User: The target is elongation factor P hydroxylase from Gammaproteobacteria, and the binder is a 64-residue minibinder.

Target: MAHTIYNINNKITQHNDQDLIRIFNNCFHNSYNTILQGGAPEPLYTPADEAQPARIDYRDDYFASALHEIAHWCIAGKQRRLQEDFGYWYEPDGRSHEQQALFEKVEVKPQAMEWIFSLCCRAPFRISADNLMTGNSCSDTFRLAVEQQARNYLMNGLPERAGVFARALADFYRSGEYPTLAELPQKRSVPA

Starting design: MRYKAFEIFKELGGNSMFALLQMMLAAKKADPGDEELRREIIELLKEEFGFDEEEARELIEEFA

Backbone model:
Amino acid sequence: MAHTIYNINNKITQHNDQDLIRIFNNCFHNSYNTILQGGAPEPLYTPADEAQPARIDYRDDYFASALHEIAHWCIAGKQRRLQEDFGYWYEPDGRSHEQQALFEKVEVKPQAMEWIFSLCCRAPFRISADNLMTGNSCSDTFRLAVEQQARNYLMNGLPERAGVFARALADFYRSGEYPTLAELPQKRSVPA
Amino acid sequence: MRYKAFEIFKELGGNSMFALLQMMLAAKKADPGDEELRREIIELLKEEFGFDEEEARELIEEFA
Repeated sequence: MAHTIYNINNKITQHNDQDLIRIFNNCFHNSYNTILQGGAPEPLYTPADEAQPARIDYRDDYFASALHEIAHWCIAGKQRRLQEDFGYWYEPDGRSHEQQALFEKVEVKPQAMEWIFSLCCRAPFRISADNLMTGNSCSDTFRLAVEQQARNYLMNGLPERAGVFARALADFYRSGEYPTLAELPQKRSVPA
Repeated sequence: MRYKAFEIFKELGGNSMFALLQMMLAAKKADPGDEELRREIIELLKEEFGFDEEEARELIEEFA
């Protein structure tokens, strides 16, 4: 009893990855011949073949990892969706400065989209540095760009697939109430 | 046009970020007057990576 009470704030499991599988598959199994599944040791997208739909594999049972992979899928165009994709660059000795800068540019929209999904789930969101190699944390420029892109998505709407999924999330987790700008950090003053 | 940038992308399947880097390096090595290759890469950035036209052009200018 005391152990359970102690863990309530850290282990409220309103966010079960199995619910994301059901929601995603309801949205996209028929329309995009694509399903979400868990249990993978590393993320992987596998395109459809004659026997199976395309598959988005997220790591283990991690709710945030599932949202992350879904966001990347929602951005990926048709040609990327016809190919197997590991989703990030592995570099044994770490990314160079130029490689890191390119990665950050490409990650702004997926992470902003993941943030909107997280708001739709009432789930915490953290700007992710875990796909970055050891050495450098993500830049303040990247963090600010992600924040601004998330505001843009709330103001102007998400791309089609992402919009469908975000609405389905809000319907399930928020009784249909969509997140507002007030739920994002307020715009900061920049020191002169 | 679409075959050149598309062939690079296809040959590097399984790692779209690595494919993107290789396309940027190819644009960097191209003659500045090779607008066709740069146009192909801009269209691929827009179609496959979610950039709009201005963002794609800025990315090319920064990294290529």

How does the binder sit?

Expert: Its second and fourth helices cover a target helix bearing L102, K105 and V106. Binder E48 hydrogen-bonds to the target backbone from G77 to R80, and binder S16 to target R80 and D85. Every residue I number above 64 is the target's; the rest are the binder's. All structures and binding changes here are computed by a predictive model, not measured.

User: With that design as the reference, what does F6K+L21V do?

Expert: F6 rests on Q79, and L21 on Q99 and L102. Predicted stability is about the same, so the reference stays. K6 still meets Q79, while the shorter V21 only grazes its partners. A new contact between L20 and V106 may compensate.

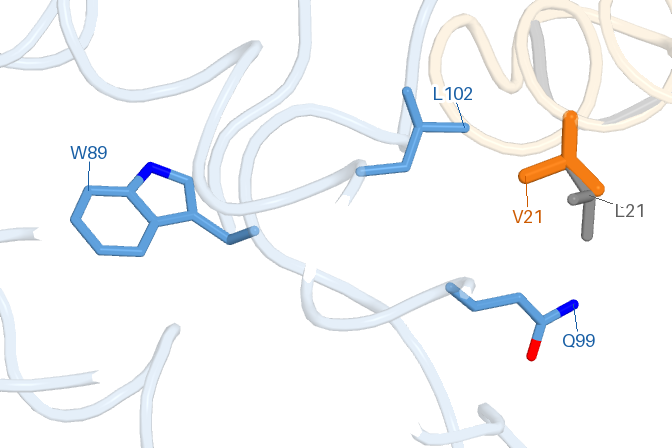
L21V near target W89, Q99 and L102, with the old side chain gray, the new one orange and target residues blue. Throughout, dashed lines are the polar contacts of just the one model drawn; the text goes by what most predictions agree on, which may be fewer bonds.

User: What about F51H+E62K?

Expert: F51 lies against V106, and E62 forms a salt bridge with K105. The pair is predicted to make little difference and is not kept. H51 meets K109, and K62 puts a positive charge beside K105. Added packing from L21, M24 and L25 may offset that repulsion.

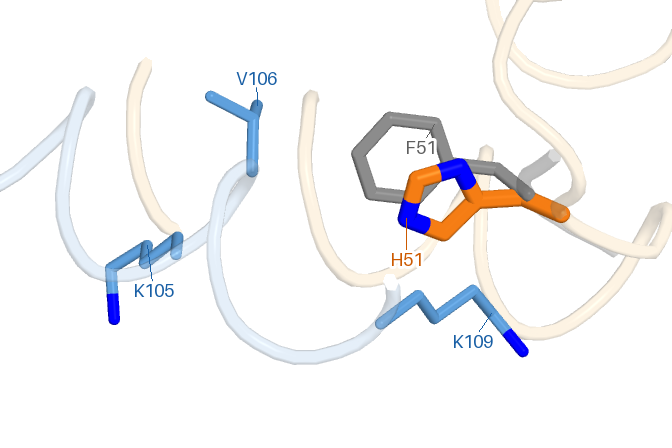
F51H beside target K105, V106 and K109.

User: And E48K+E55F?

Expert: E48 holds the G77 to R80 backbone, while E55 pairs with K109. This candidate is predicted to destabilize the complex severely and is dropped. The binder can no longer be placed reliably, so its new contacts are unknown. Lysine's side chain cannot accept hydrogen bonds and phenylalanine cannot form a salt bridge; either loss could be responsible.

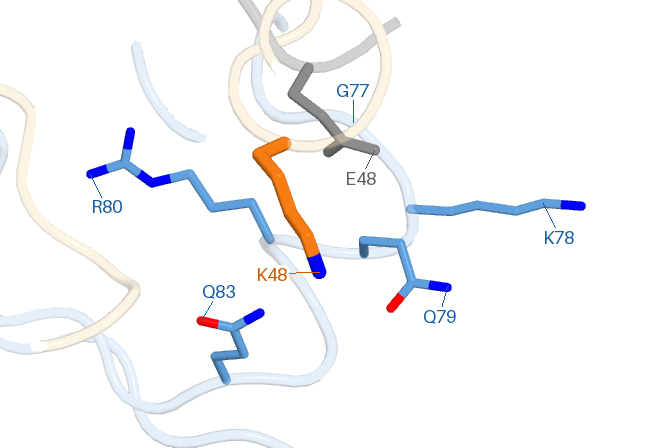
E48K with target G77, K78, Q79 and R80.

User: How does N15D+D52T fare?

Expert: Both are loop residues: N15 skims E84, D85, Y88 and W89, and D52 skims K109. The prediction hardly moves, and the reference stands. D15 only brushes D85, and T52 brushes K109, probably too lightly to matter.

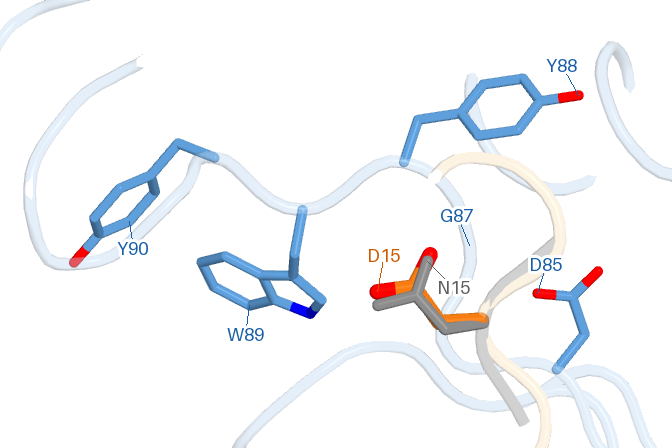
N15D near target D85, Y88 and W89.

User: What happens with M24Q?

Expert: M24, on the second helix, just reaches L102. The mutation is predicted to destabilize the complex and is set aside. Q24 touches L102 just as faintly, while F63 loses L102 and L20 gains V106. A polar amide may suit this hydrophobic neighborhood less well than methionine.

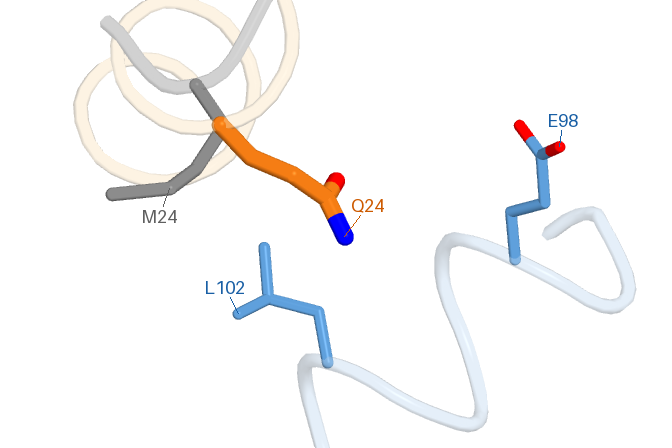
M24Q beside target E98 and L102.

User: And N15Y+L59P?

Expert: N15 lightly touches the target loop around D85, and L59, on the fourth helix, presses against L102 and K105. Together the mutations are predicted to destabilize the complex, so neither is kept. Y15 settles on Q79 and R80, which F9 loses, and P59 has no lasting target contact. Proline may distort its helix, though tyrosine could also contribute.

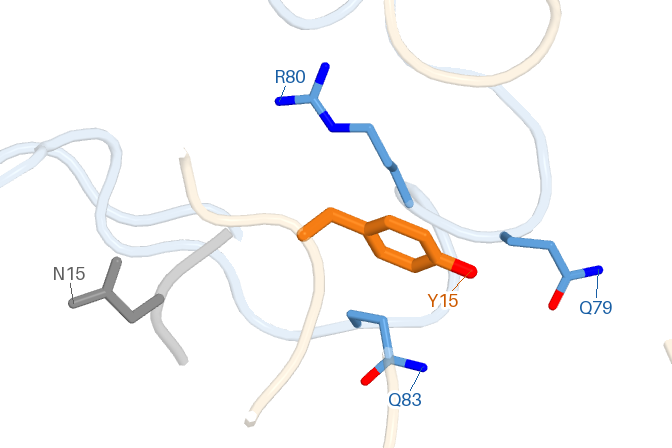
N15Y near target Q79, R80 and Q83, with the old binder laid onto the new pose.

User: What does D52T+F63Y do?

Expert: D52 grazes K109, and F63 nestles against A101, L102 and K105. Predicted stability holds level, leaving the reference in place. T52 remains peripheral and Y63 keeps the same partners, suggesting room for an added hydroxyl.

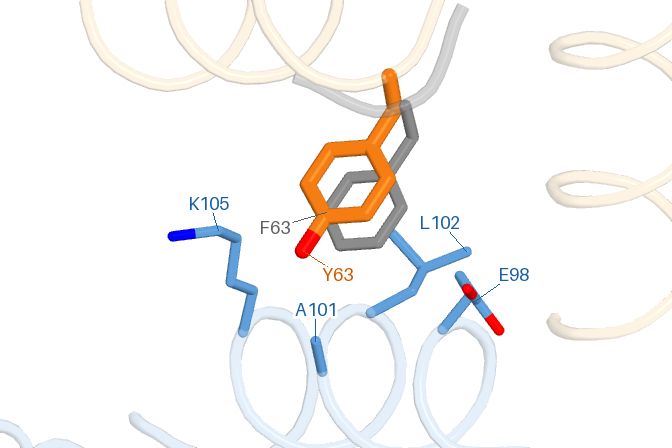
F63Y against target A101, L102 and K105.

User: How about M17E+L21V?

Expert: On the second helix, M17 contacts Y88, F103 and V106, and L21 contacts Q99 and L102. This candidate is predicted to stabilize the complex and becomes the reference. V21 keeps those partners and adds W89, while N15 gains a hydrogen bond to the F86 backbone. E17 retains only V106 and sits near the like-charged E107, so its own contacts do not explain the gain. The binder may settle better against the target loop. L21V brings no gain alongside F6K, and neither mutation is tested alone, so the credit belongs to the pair.

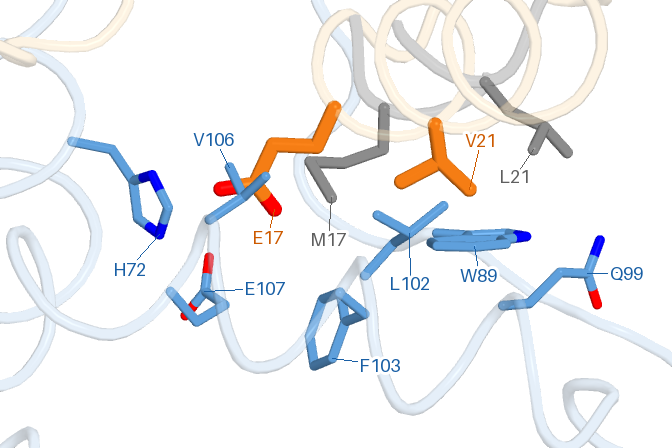
M17E+L21V among target W89, Q99, L102, V106 and E107.

User: From there, what does L25I+G50L do?

Expert: L25 lies on E98 and L102, and loop residue G50 scarcely reaches I75 and K109. No real change is predicted, and the pair is not adopted. I25 adds Q99, and L50 meets I75 and P159. Extra contact alone apparently need not improve a design.

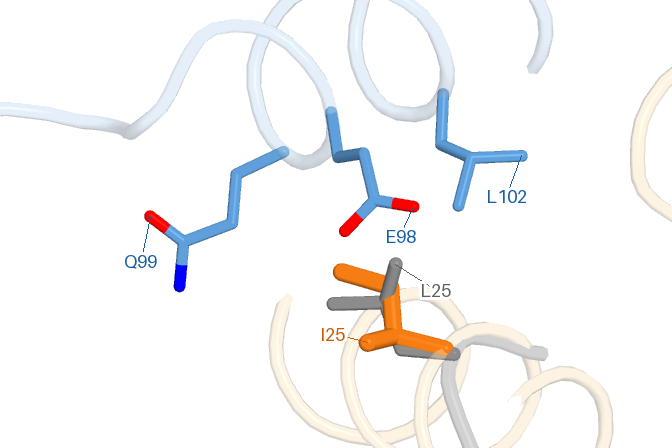
L25I beside target E98, Q99 and L102.

User: And M24R?

Expert: In this reference, M24 rests against L102. Arginine is predicted to destabilize the complex greatly, so methionine stays. R24 keeps L102 and even forms a salt bridge with E98, but contacts shift elsewhere and N15 loses its bond to F86. Taken with M24Q, this suggests the position needs a nonpolar side chain more than a charge pair.

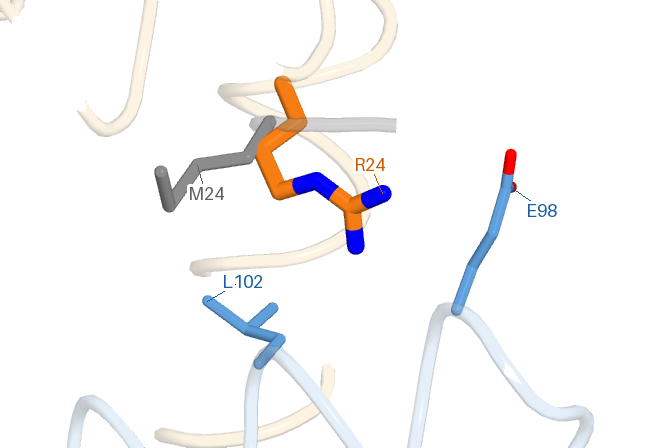
R24 from the M24R mutation, with target E98 and L102.

User: What about R2K?

Expert: R2, near the binder's N-terminus, brushes Q79. The swap is predicted to be neutral and is not carried forward. K2 sits more closely on Q79, but exchanging one flexible positive side chain for another probably changes little.

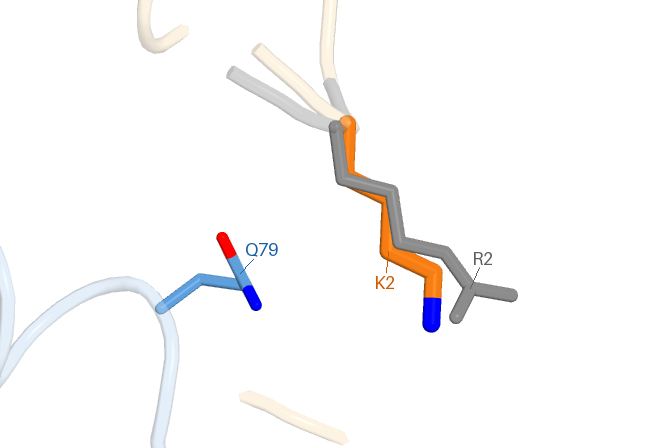
R2K near target Q79.

User: How does F51E fare?

Expert: F51 now leans on K109. The complex is predicted to be about as stable, so the reference holds. E51 also leans on K109, without a salt bridge, and the G50 backbone gains a hydrogen bond to that lysine. As with histidine earlier, this loop position seems tolerant.

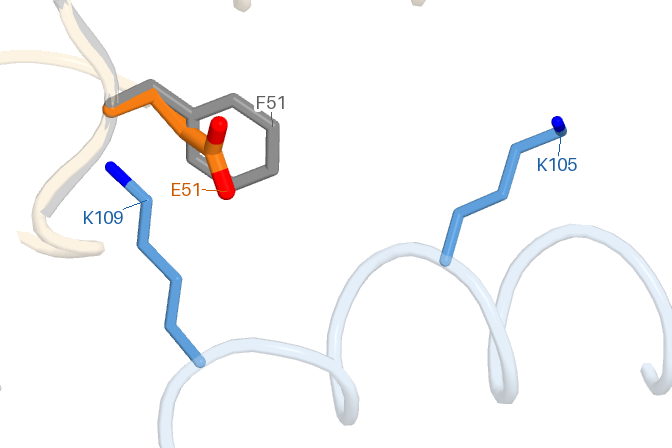
F51E beside target K105 and K109.

User: And F18V?

Expert: F18, on the second helix, sits against W89. Valine is predicted to stabilize the complex, and this candidate becomes the reference. V18 still contacts W89, while F6 and F9 lose Q83 and N15 loses a hydrogen bond to the Y88 backbone. A smaller side chain may fit more easily beside the bulky tryptophan, though the contacts alone do not explain the improvement.

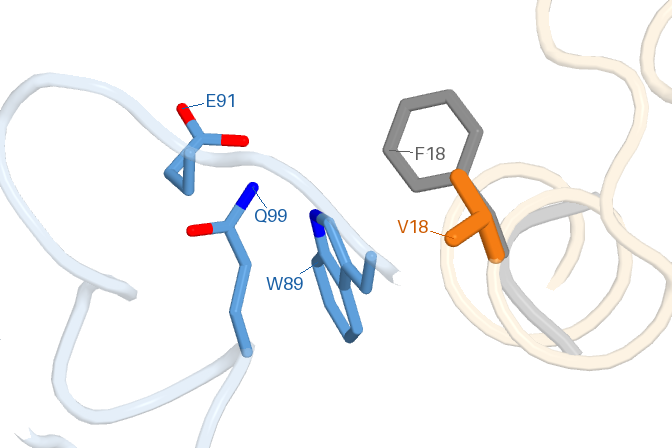
F18V near target W89, E91 and Q99.

User: What does L20I do?

Expert: L20 presses on V106. The mutation is predicted to destabilize the complex, so leucine remains. I20 only skims V106, although F51 picks up that residue and N15 regains its bond to Y88. Branching closer to the backbone probably gives isoleucine a poorer fit here.

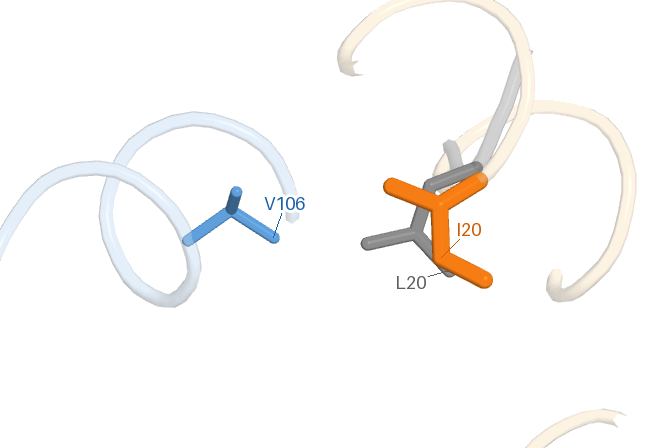
L20I facing target V106.

User: How about I8A+F63Y?

Expert: I8, on the first helix, has no persistent target contact, while F63 touches A101, L102 and K105. Predicted stability is essentially unchanged, and neither mutation is kept. A8 stays off the interface and Y63 retains only L102, so either aromatic ring seems adequate.

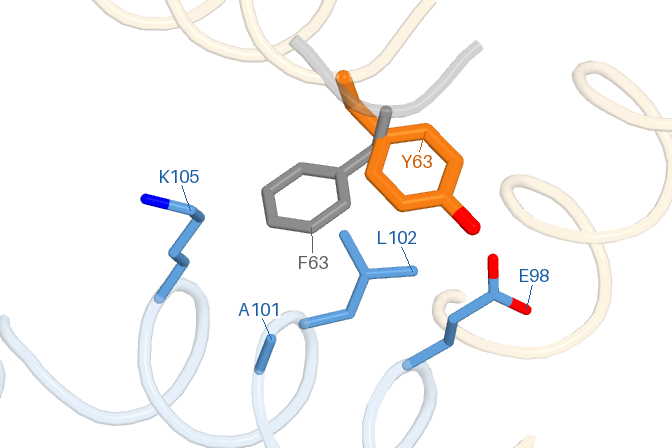
F63Y with target A101, L102 and K105.

User: And D52T by itself?

Expert: D52 makes no consistent contact with the target in this reference. Threonine is predicted to leave stability much as it is, so the reference stays. T52 finds no partner either, which fits the neutral results of the pairs containing it.

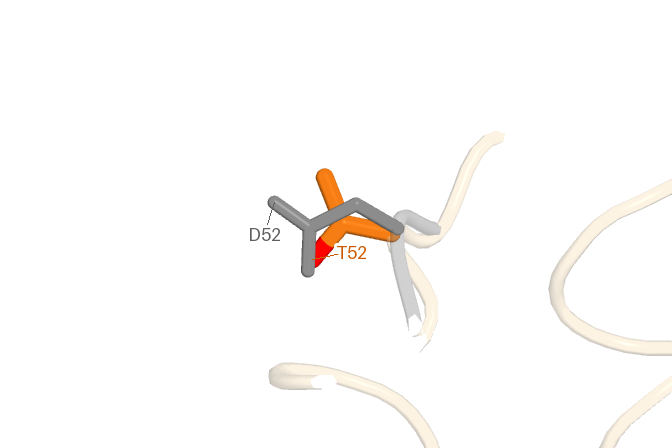
D52T, with no target residue close enough to draw.

User: Which design is best overall?

Expert: The one carrying M17E+F18V+L21V. Relative to the start, these second-helix mutations are predicted to stabilize the complex greatly, and the interface is modelled with confidence.

Final design: MRYKAFEIFKELGGNSEVALVQMMLAAKKADPGDEELRREIIELLKEEFGFDEEEARELIEEFA

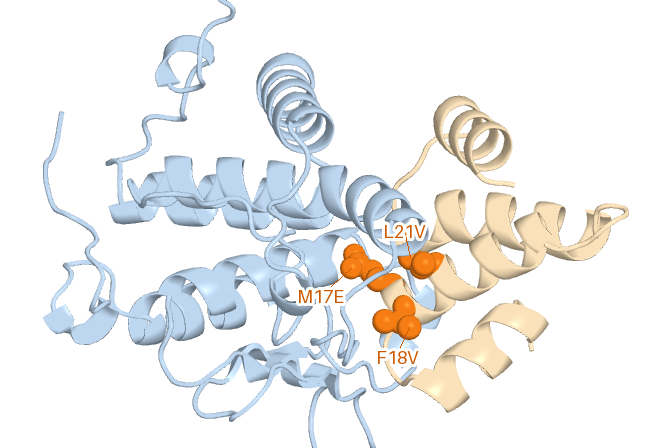
The whole final complex, with the target pale blue, the binder pale orange and side chains that differ from the start as orange spheres.

User: What does this target want from a binder?

Expert: The predictions favor a largely nonpolar helical face over target W89, L102 and V106. That means compact valine at binder position 18, leucine at 20 and methionine at 24, with valine at 21 favored together with glutamate at 17. An aromatic ring at 63 borders this patch.

Polar contacts surround it in the model. E48 grips the target backbone around G77 to R80, S16 bonds to R80 and D85, and G14 and N15 bond to the F86 backbone. K28, E55 and E62 pair with E98, K109 and K105, respectively, though the E62 bridge appears dispensable. Positions 2, 51 and 52 tolerate the substitutions tried.

The predictions disfavor polar or charged residues at 24, even with a salt bridge on offer, and isoleucine at 20. They also disfavor replacing E48 and E55 together, and combining tyrosine at 15 with proline in the helix at 59.